Design review of a minibinder against the putative sugar epimerase YhfK

The target is YhfK, a putative sugar epimerase, and the sequence used here may cover just one domain of it. The binder is a helical miniprotein of 94 residues.

Target sequence: MKIVVLGATGNVGSRFATQAAQAGHDVIAFARRPEAVPQQKNVSVVQGAAEDTEALAAAARGADAVVVSITGKTSDATFMQDRLPGIIEATKKAGVKRLLLVSVFGAGDTVEKASGFATLVYKVALGKFLADKAAADEILQASGLDWTIAYPVNLKDKKALAETAAVKPLRAVAKVPGLPTLPMDNAAGALLNIVTDPSTVHERLLITTPNGWKPAAN

Starting binder sequence: SEEEEDEEILNALYEFMEENMPDFDREKMEEAAEEATLEDLDFLIDLLEQFDDEEVKKSLYIAMAVGLRGMGPSEEVLEFIRKNRKLFEEFLGR

Backbone model:
């Protein structure tokens, strides 16, 4: 596939770009600072900001998918809300239908799957941050694109697990116990499997540790 | 002693929680805290490293204290306090 990656210099986005390129995909890293993107076979860099709709549309022409893995400063309460409409517009202008958004578990109604302590953390401590993610998720769901939204649990730079991450539609999940932490490389691998799988179109997918979920009863 | 200092930090976190608890049902908060683990609290430490907003940090410390109280005083809790002592001392102004 030819995949445009926003956030290719970020923790998850960089690992995604590397894994996609190693799997034989052509990656277009759309980056504000092209020099920050490591030189790799099958990775090309286009300079631009996520806010530059015309530059992004030009970069995405002929691509099969756009993957959005951007994060702003934690003080920016509207970071995703401000940018996602322009990203959607650019994706459509490029003639691309496929968009994978990396959101976060705890945003919107995903919090209903959290444990009691995790609910305290998400609602009390992170409420404003997660509200931005939830608003962006709603914007994408109304876009008309072949969207997927991924909801990873906490991600950390750790040695990858030998087991693959659990990827589950939210409707199949009764509960995420505790506050599980997944290595970033496992999350990136899950995102690559998601974007290349057409059955994930219009799915809202939990990404967690292999045992970090309980199935919906009956 | 080092254990006494760790216990003093733990008690200071409880006092901070009691003074700053949001308008939230304390009984439900204690029930939620019964599920907390030290691994969950390590996640809160990670979040404290990511956020520089003072209100978010204060809320994360409240959640930390709720979780620590739910687990009760133990060798593992005191070791968690010791492991993160510099961070807690800086927050508490000690």
């Amino acid at each position: 596939m030819k995949i445009v990656v926003l956030g290719a210099t970020g923790n998850v986005g960089s690992r995604f770009a590397t894994q996609a390129a190693q799997a034989g995909h052509d990656v277009i890293a759309f980056a504000r600072r092209p020099e920050a993107v490591p030189q790799q076979k099958n990775v090309s860099v286009v300079q631009g900001a996520a806010e530059d709709t015309e530059a992004l549309a030009a970069a995405a022409r002929g691509a099969d998918a756009v993957v959005v893995s951007i994060t702003g400063k934690t003080s920016d309460a509207t970071f995703m809300q401000d940018r996602l409409p322009g990203i959607i517009e650019a994706t459509k202008k490029a003639g691309v239908k496929r968009l994978l958004l990396v959101s976060v578990f705890g945003a919107g109604d995903t919090v209903e799957k959290a444990s009691g302590f995790a609910t305290l953390v998400y609602k009390v401590a992170l409420g404003k941050f997660l509200a931005d993610k939830a608003a962006a998720d709603e914007i994408l769901q109304a876009s008309g694109l072949d969207w997927t939204i991924a909801y990873p649990v906490n991600l950390k730079d750790k040695k990858a697990l030998a087991e693959t991450a659990a990827v589950k539609p939210l409707r199949a999940v009764a509960k995420v116990p505790g506050l599980p932490t997944l290595p970033m490389d496992n999350a990136a691998g899950a995102l690559l499997n998601i974007v290349t799988d057409p059955s994930t179109v219009h799915e809202r997918l939990l990404i967690t540790t292999p045992n970090g979920w309980k199935p919906a009863a009956n | 002693s080092e254990e006494e200092e760790d216990e003093e930090i733990l008690n200071a976190l409880y006092e901070f929680m009691e003074e700053n608890m949001p308008d939230f049902d304390r009984e439900k908060m204690e029930e939620a805290a019964e599920e907390a683990t030290l691994e969950d609290l390590d996640f809160l430490i990670d979040l404290l490293e990511q956020f520089d907003d003072e209100e978010v940090k204060k809320s994360l410390y409240i959640a930390m204290a709720v979780g620590l109280r739910g687990m009760g005083p133990s060798e593992e809790v005191l070791e968690f306090i010791r492991k993160n002592r510099k961070l807690f001392e800086e927050f508490l102004g000690r």

The site on YhfK centers on a hydrophobic helical surface formed by F117, L120, V121, V124, A125, L126 and F129. Around it lie the strand residues N154, L155, K156 and T181 and the loop residues K73, T74, S75, G116, G178 and L179. The starting binder meets this site with its second, third and fourth helices and the loops between them.

All structures and outcomes described here come from computation, and none has been measured. Each candidate adds one mutation to the best design so far and is judged against that design.

The first candidate, V56I in the binder's fourth helix, is predicted to leave affinity about intact. V56 only grazes the target's A125 and L126. Isoleucine, one carbon larger, reaches the target's F129, and binder A63 comes to rest against target L120. These added contacts bring no evident benefit, so the starting design remains the best so far.

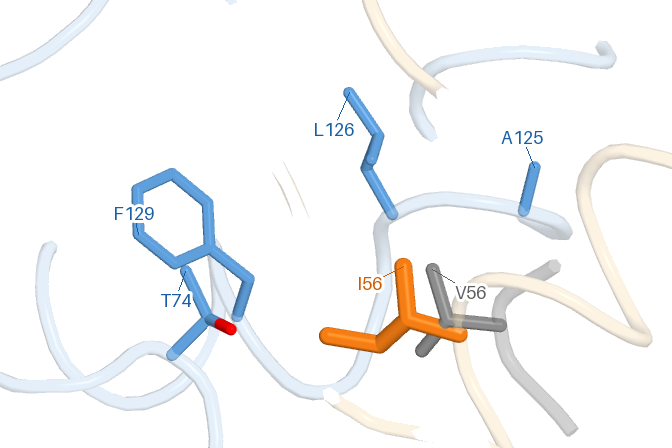
V56I is shown with target T74, A125, L126 and F129, with the old side chain in gray, the new one in orange and the target's residues in blue. Only one of the repeated predictions is pictured each time, with dashes for its possible hydrogen bonds; the text counts only contacts that most of the models share.

The modeled complex suggests that A63L, also in the fourth helix, tightens binding. Alanine faces the target's F117, L120 and V121 but scarcely reaches them, whereas leucine settles against L120 and V121. The likely gain comes from filling a gap over hydrophobic surface, which shields it from water. This apparently outweighs the loss of a hydrogen bond from binder E35 to the backbone of target G116 and of the contact between binder V66 and target L120. A63L is carried forward.

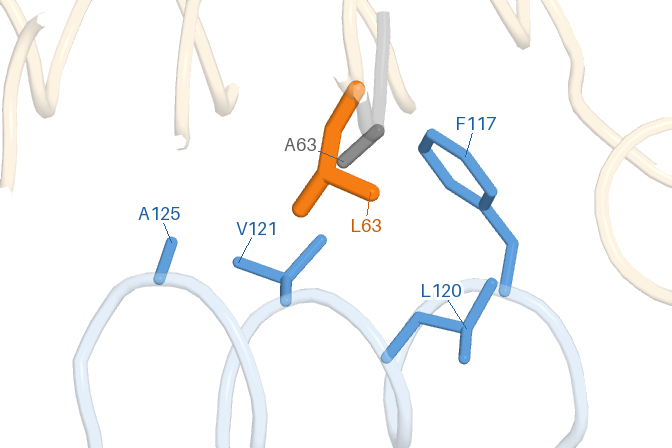
A63L is shown with target F117, L120, V121 and A125.

The F24Y variant, altered in the second helix, is predicted to engage the target more strongly than the best design so far. F24 has no consistent contact with the target, while tyrosine lies against its L120 and V124. Binder L47 loses contact with target L126. Tyrosine suits the border of a hydrophobic patch, since its ring can cover nonpolar side chains while its hydroxyl stays in water. That may be the benefit here, as no hydrogen bond from the hydroxyl to the target appears. F24Y joins A63L.

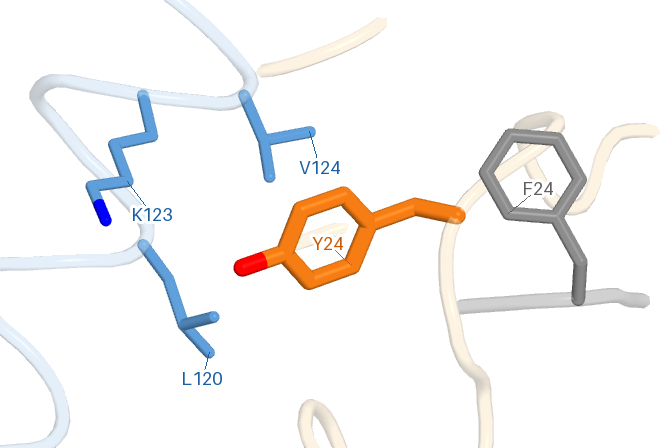
F24Y is shown with target L120, K123 and V124, with the old binder superimposed on the new pose.

Should Y24R be made at that same position, recognition of the target is expected to deteriorate. Arginine gives up the ring's contacts with target L120 and V124 and finds no stable partner. Binder A33 and L47 gain contacts with target F117 and L126, respectively, without making up the difference. A flexible, charged side chain is probably a poor cover for this nonpolar edge, and Y24 stays.

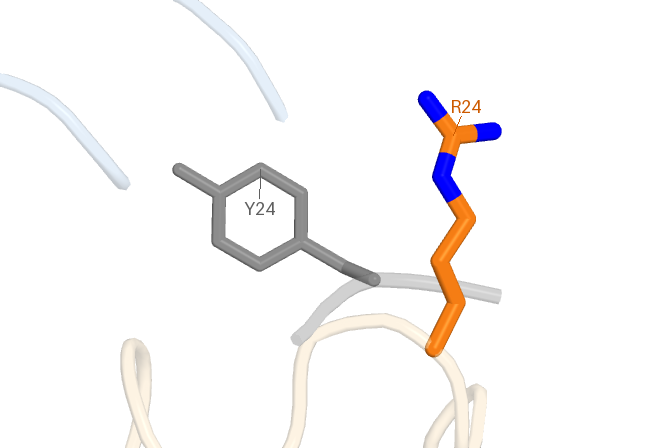
Y24R is shown with the old binder superimposed on the new pose and no target residue near enough to draw.

L41W, in the third helix, is predicted to diminish affinity greatly. Leucine sits against the target's F117, but the much larger tryptophan only brushes it. The hydrogen bond from binder D52 to target T74 also disappears, while binder S59 picks up target V124. The indole may be too bulky for the space beside F117, disturbing how the rest of the binder sits. The mutation is dropped.

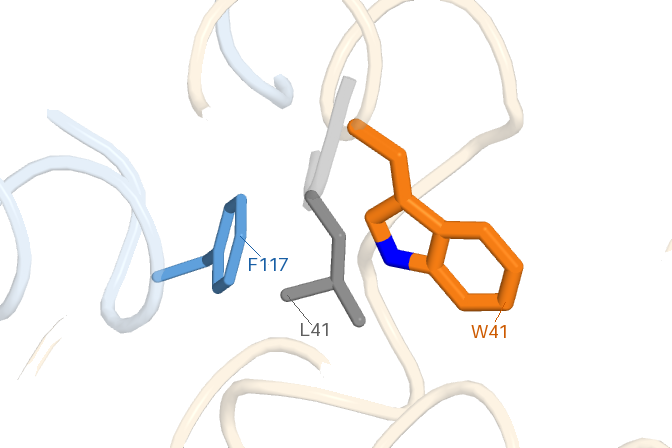
L41W is shown with target F117.

The modeled complex suggests that A33P, in the second helix, loosens binding by a large margin. Alanine lightly touches target F117, and proline keeps no regular contact. The surroundings rearrange: binder A32 moves from target L120 to F117, binder K28 meets L120, and binder E35 regains its bond to the G116 backbone. Binder Y24 loses target V124, and binder Q50 loses its hydrogen bond to target N154. Proline lacks the backbone amide hydrogen that a helix relies on, so distortion of the helix is a plausible cause. A33 is retained.

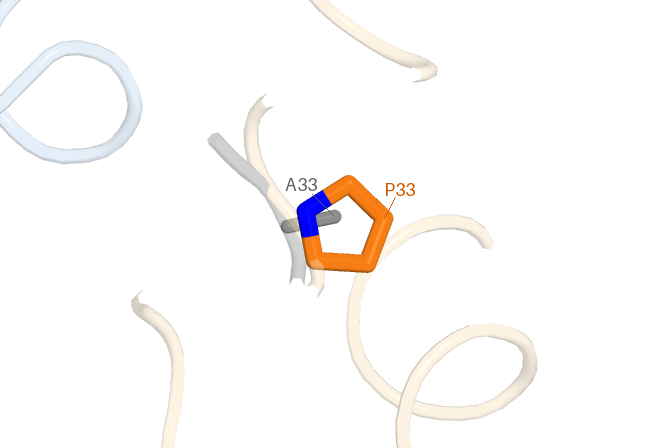
A33P is shown with the old binder overlaid on the new pose and no target residue within drawing range.

The L41F variant, in the third helix, is computed to engage the target less strongly than the best design so far. Phenylalanine still contacts target F117, as leucine does, but its neighbors shift. Binder D40 leaves F117 for target G178 and the L179 backbone, binder A32 trades L120 for F117, and the bond from binder Q50 to target N154 is lost. The penalty is smaller than with tryptophan, which suggests that this position has limited room and that larger rings cost more. L41 stays.

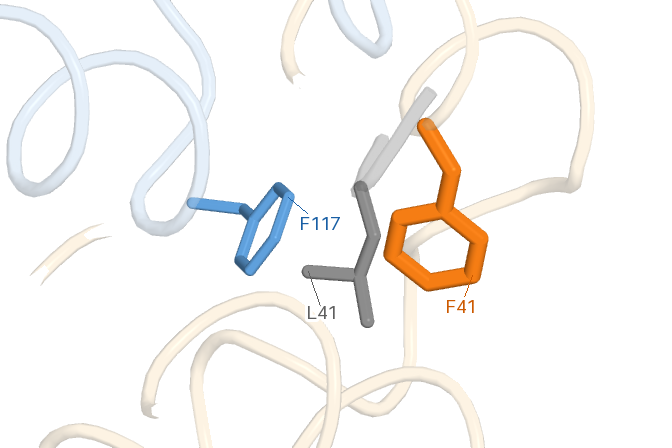
L41F is shown with target F117.

Should A32V be made in the second helix, predicted recognition deteriorates. Alanine fits against target G116 and L120, and valine keeps only G116. Binder D40 gains contacts with target G178 and L179, and binder V56 with target A125, but binder Y24, Q50 and F51 lose their hold on target V124, N154 and F129, respectively. Glycine allows a partner helix to approach closely, and a branched side chain may obstruct that approach. The mutation is not kept.

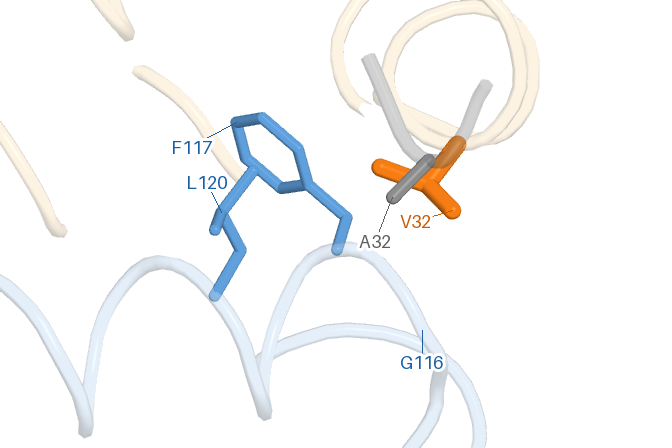
A32V is shown with target G116, F117 and L120.

V56I in the fourth helix, now tested alongside A63L and F24Y, seems to leave modeled affinity intact. Valine skims target A125 and L126, and isoleucine skims these and F129 without settling on any. A salt bridge forms between binder D53 and target K128, with no clear overall effect. The best design so far is unchanged.

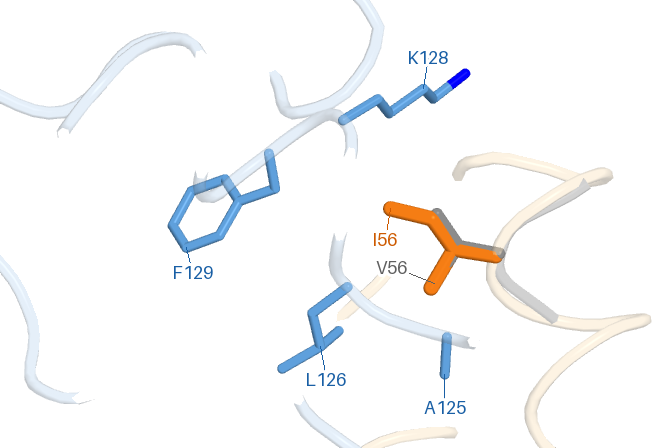
V56I is shown with target A125, L126, K128 and F129.

The modeled complex suggests that V56S, at the same position, does not appreciably change binding. Of valine's faint contacts with target A125 and L126, serine keeps only the first. Binder L47 gains target L126, and binder D53 gains a hydrogen bond to target T74 and a contact with S75. In exchange, binder D46 stops resting on target K156 and binder Q50 loses its bond to N154. Since larger and smaller, more polar side chains do about equally well, position 56 probably contributes little. V56 remains.

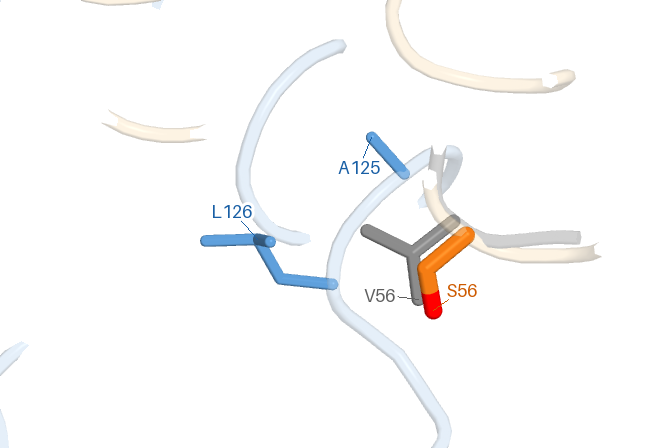
V56S is shown with target A125 and L126.

The L63Y variant, in the fourth helix, is predicted to engage the target far less strongly than the best design so far. Leucine nestles against target L120 and V121. With tyrosine, the binder cannot be placed reliably on the target, so there are no new contacts to interpret. Taken with the alanine result, this suggests a hydrophobic space that alanine underfills and that cannot accommodate a long ring with a polar tip. L63 stays.

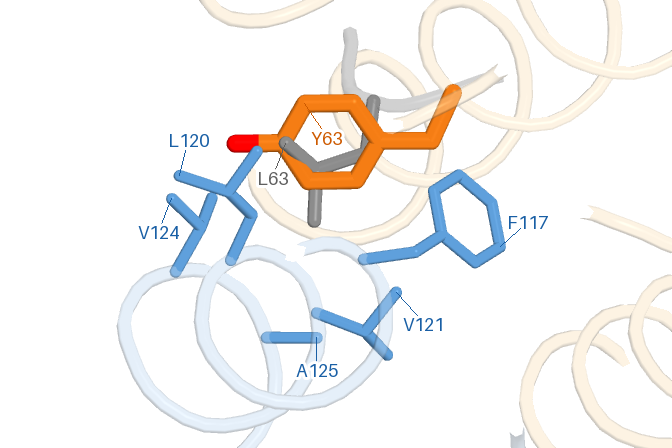
L63Y is shown with target F117, L120, V121, V124 and A125.

Should F51I be made in the loop between the third and fourth helices, recognition is expected to continue about unaltered. Phenylalanine lies against target T74, L126 and F129, while isoleucine merely brushes T74 and A125. Binder Y24, A32 and Q50 also lose contacts with target V124, L120 and N154, respectively. Meanwhile binder A33 gains target F117, and binder D40 gains target G178 and the L179 backbone. These gains may compensate, but the contacts do not clearly explain the tolerance. F51 is retained.

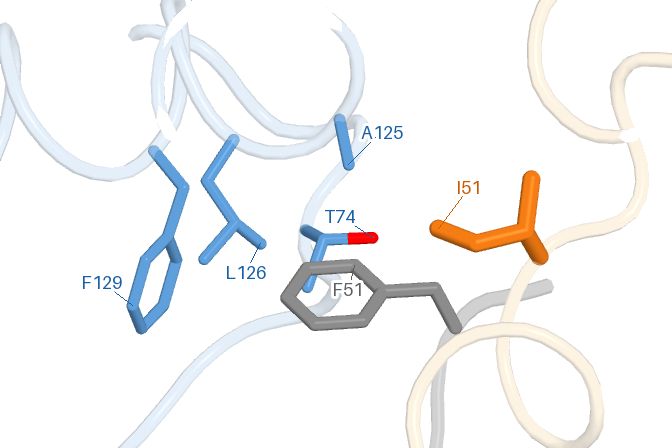
F51I is shown with target T74, A125, L126 and F129.

E35Q, at the end of the second helix, appears to leave predicted affinity intact. Glutamate makes a marginal contact with target G116, and glutamine makes similarly marginal ones with G116 and F117. Neither target residue is charged, which may be why removing the binder's charge matters so little. The mutation is not carried forward.

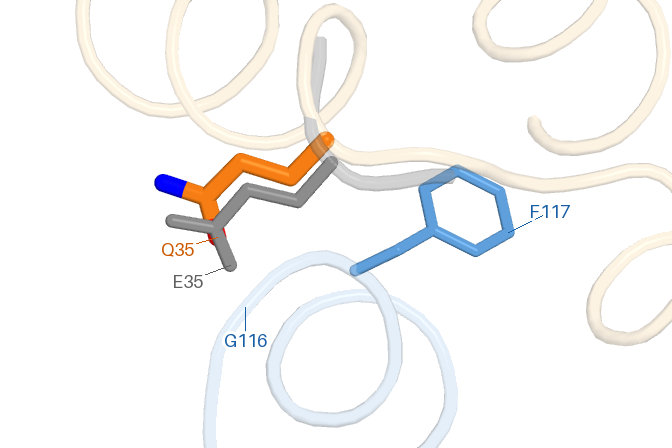
E35Q is shown with target G116 and F117.

The modeled complex suggests that D53V, in the loop before the fourth helix, loosens binding sharply. Aspartate only grazes target T74 and S75, and valine has no lasting contact. Binder Y24, Q50 and F51 lose target V124, N154 and F129, respectively, while binder D40, V56 and S59 gain target L179, A125 and V124. The slight direct contacts do not account for so large a penalty. Aspartate often stabilizes turns and the starts of helices, so it may be holding this loop in shape. D53 stays.

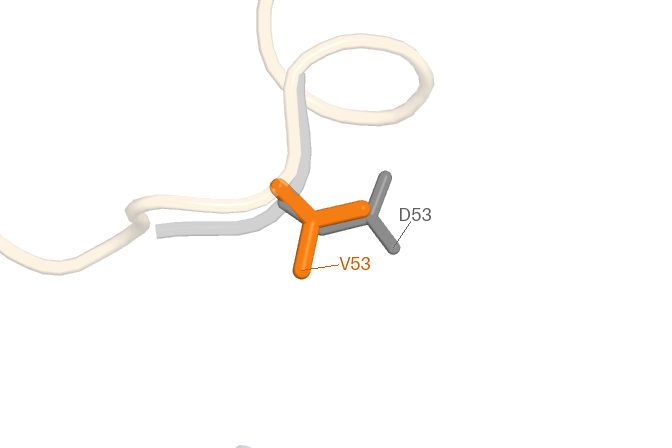
D53V is shown with the old binder superimposed on the new pose and no target residue close enough to include.

The F43T variant, in the third helix, is predicted to engage the target more strongly than the best design so far. Phenylalanine rests against target N154 and L179. Threonine keeps those contacts and adds hydrogen bonds to the target's L179 backbone and to T181. Nearby, binder D40 bonds to the L179 backbone and binder D46 to N154, and farther away binder D53 meets target S75. This part of the site offers polar groups that a phenyl ring cannot satisfy, so a small side chain with a hydroxyl probably matches it better and may let its neighbors approach. F43T is carried forward.

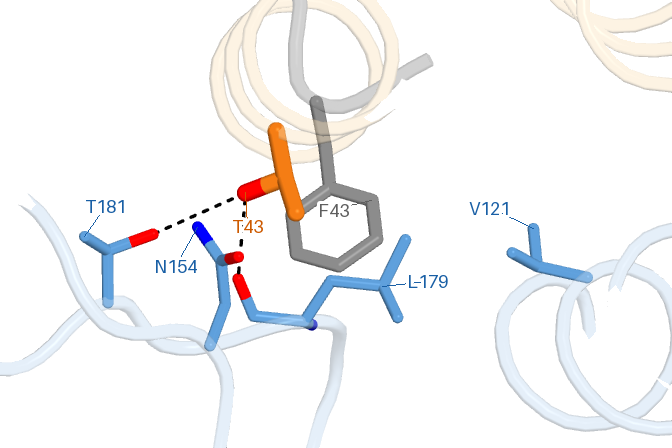
F43T is shown with target V121, N154, L179 and T181.

Should E49R be made in the third helix, predicted recognition continues about unaltered. Neither glutamate nor arginine keeps up a contact with the target. The side chain probably faces solvent, where even a charge reversal has little effect on the interface. E49 is retained.

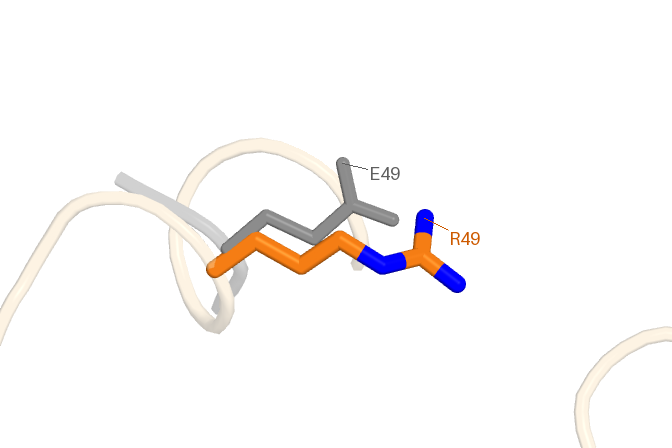
E49R is shown with no target residue near enough to draw.

The best design overall combines F24Y, F43T and A63L. It is predicted to bind far better than the starting design, and its interface is modeled with confidence.

Final binder sequence: SEEEEDEEILNALYEFMEENMPDYDREKMEEAAEEATLEDLDTLIDLLEQFDDEEVKKSLYILMAVGLRGMGPSEEVLEFIRKNRKLFEEFLGR

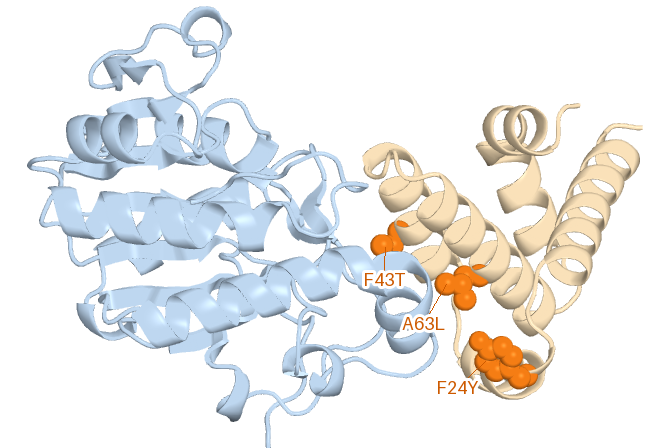
The whole final complex is shown with the target in pale blue, the binder in pale orange and the side chains changed by F24Y, F43T and A63L as orange spheres.

The predictions favor a binder that covers the target's F117, L120 and V121 with closely fitting aliphatic side chains. That means leucine at binder positions 41 and 63 and alanine at 32 and 33, supported by M29, A36 and L44, which were not varied. Tyrosine is preferred over phenylalanine or arginine at binder position 24, although its contacts with target L120 and V124 are not a steady feature of the final model.

At the polar border they favor hydrogen bonding. Threonine at binder position 43 pairs with target T181 and the L179 backbone, while binder D40, D46 and Q50 engage target L179, K156 and N154, and binder D52 holds target T74. Of these binder positions, only 43 was tested directly. Aspartate is preferred over valine at binder position 53, despite its modest contact.

The changes to avoid, according to the predictions, are aromatic bulk at binder positions 41 and 63, branching at 32, proline at 33, arginine at 24 and valine at 53. The substitutions tried at 35, 49, 51 and 56 make little difference. Across the site, the predictions reward a match in size and polarity more consistently than they reward added contacts.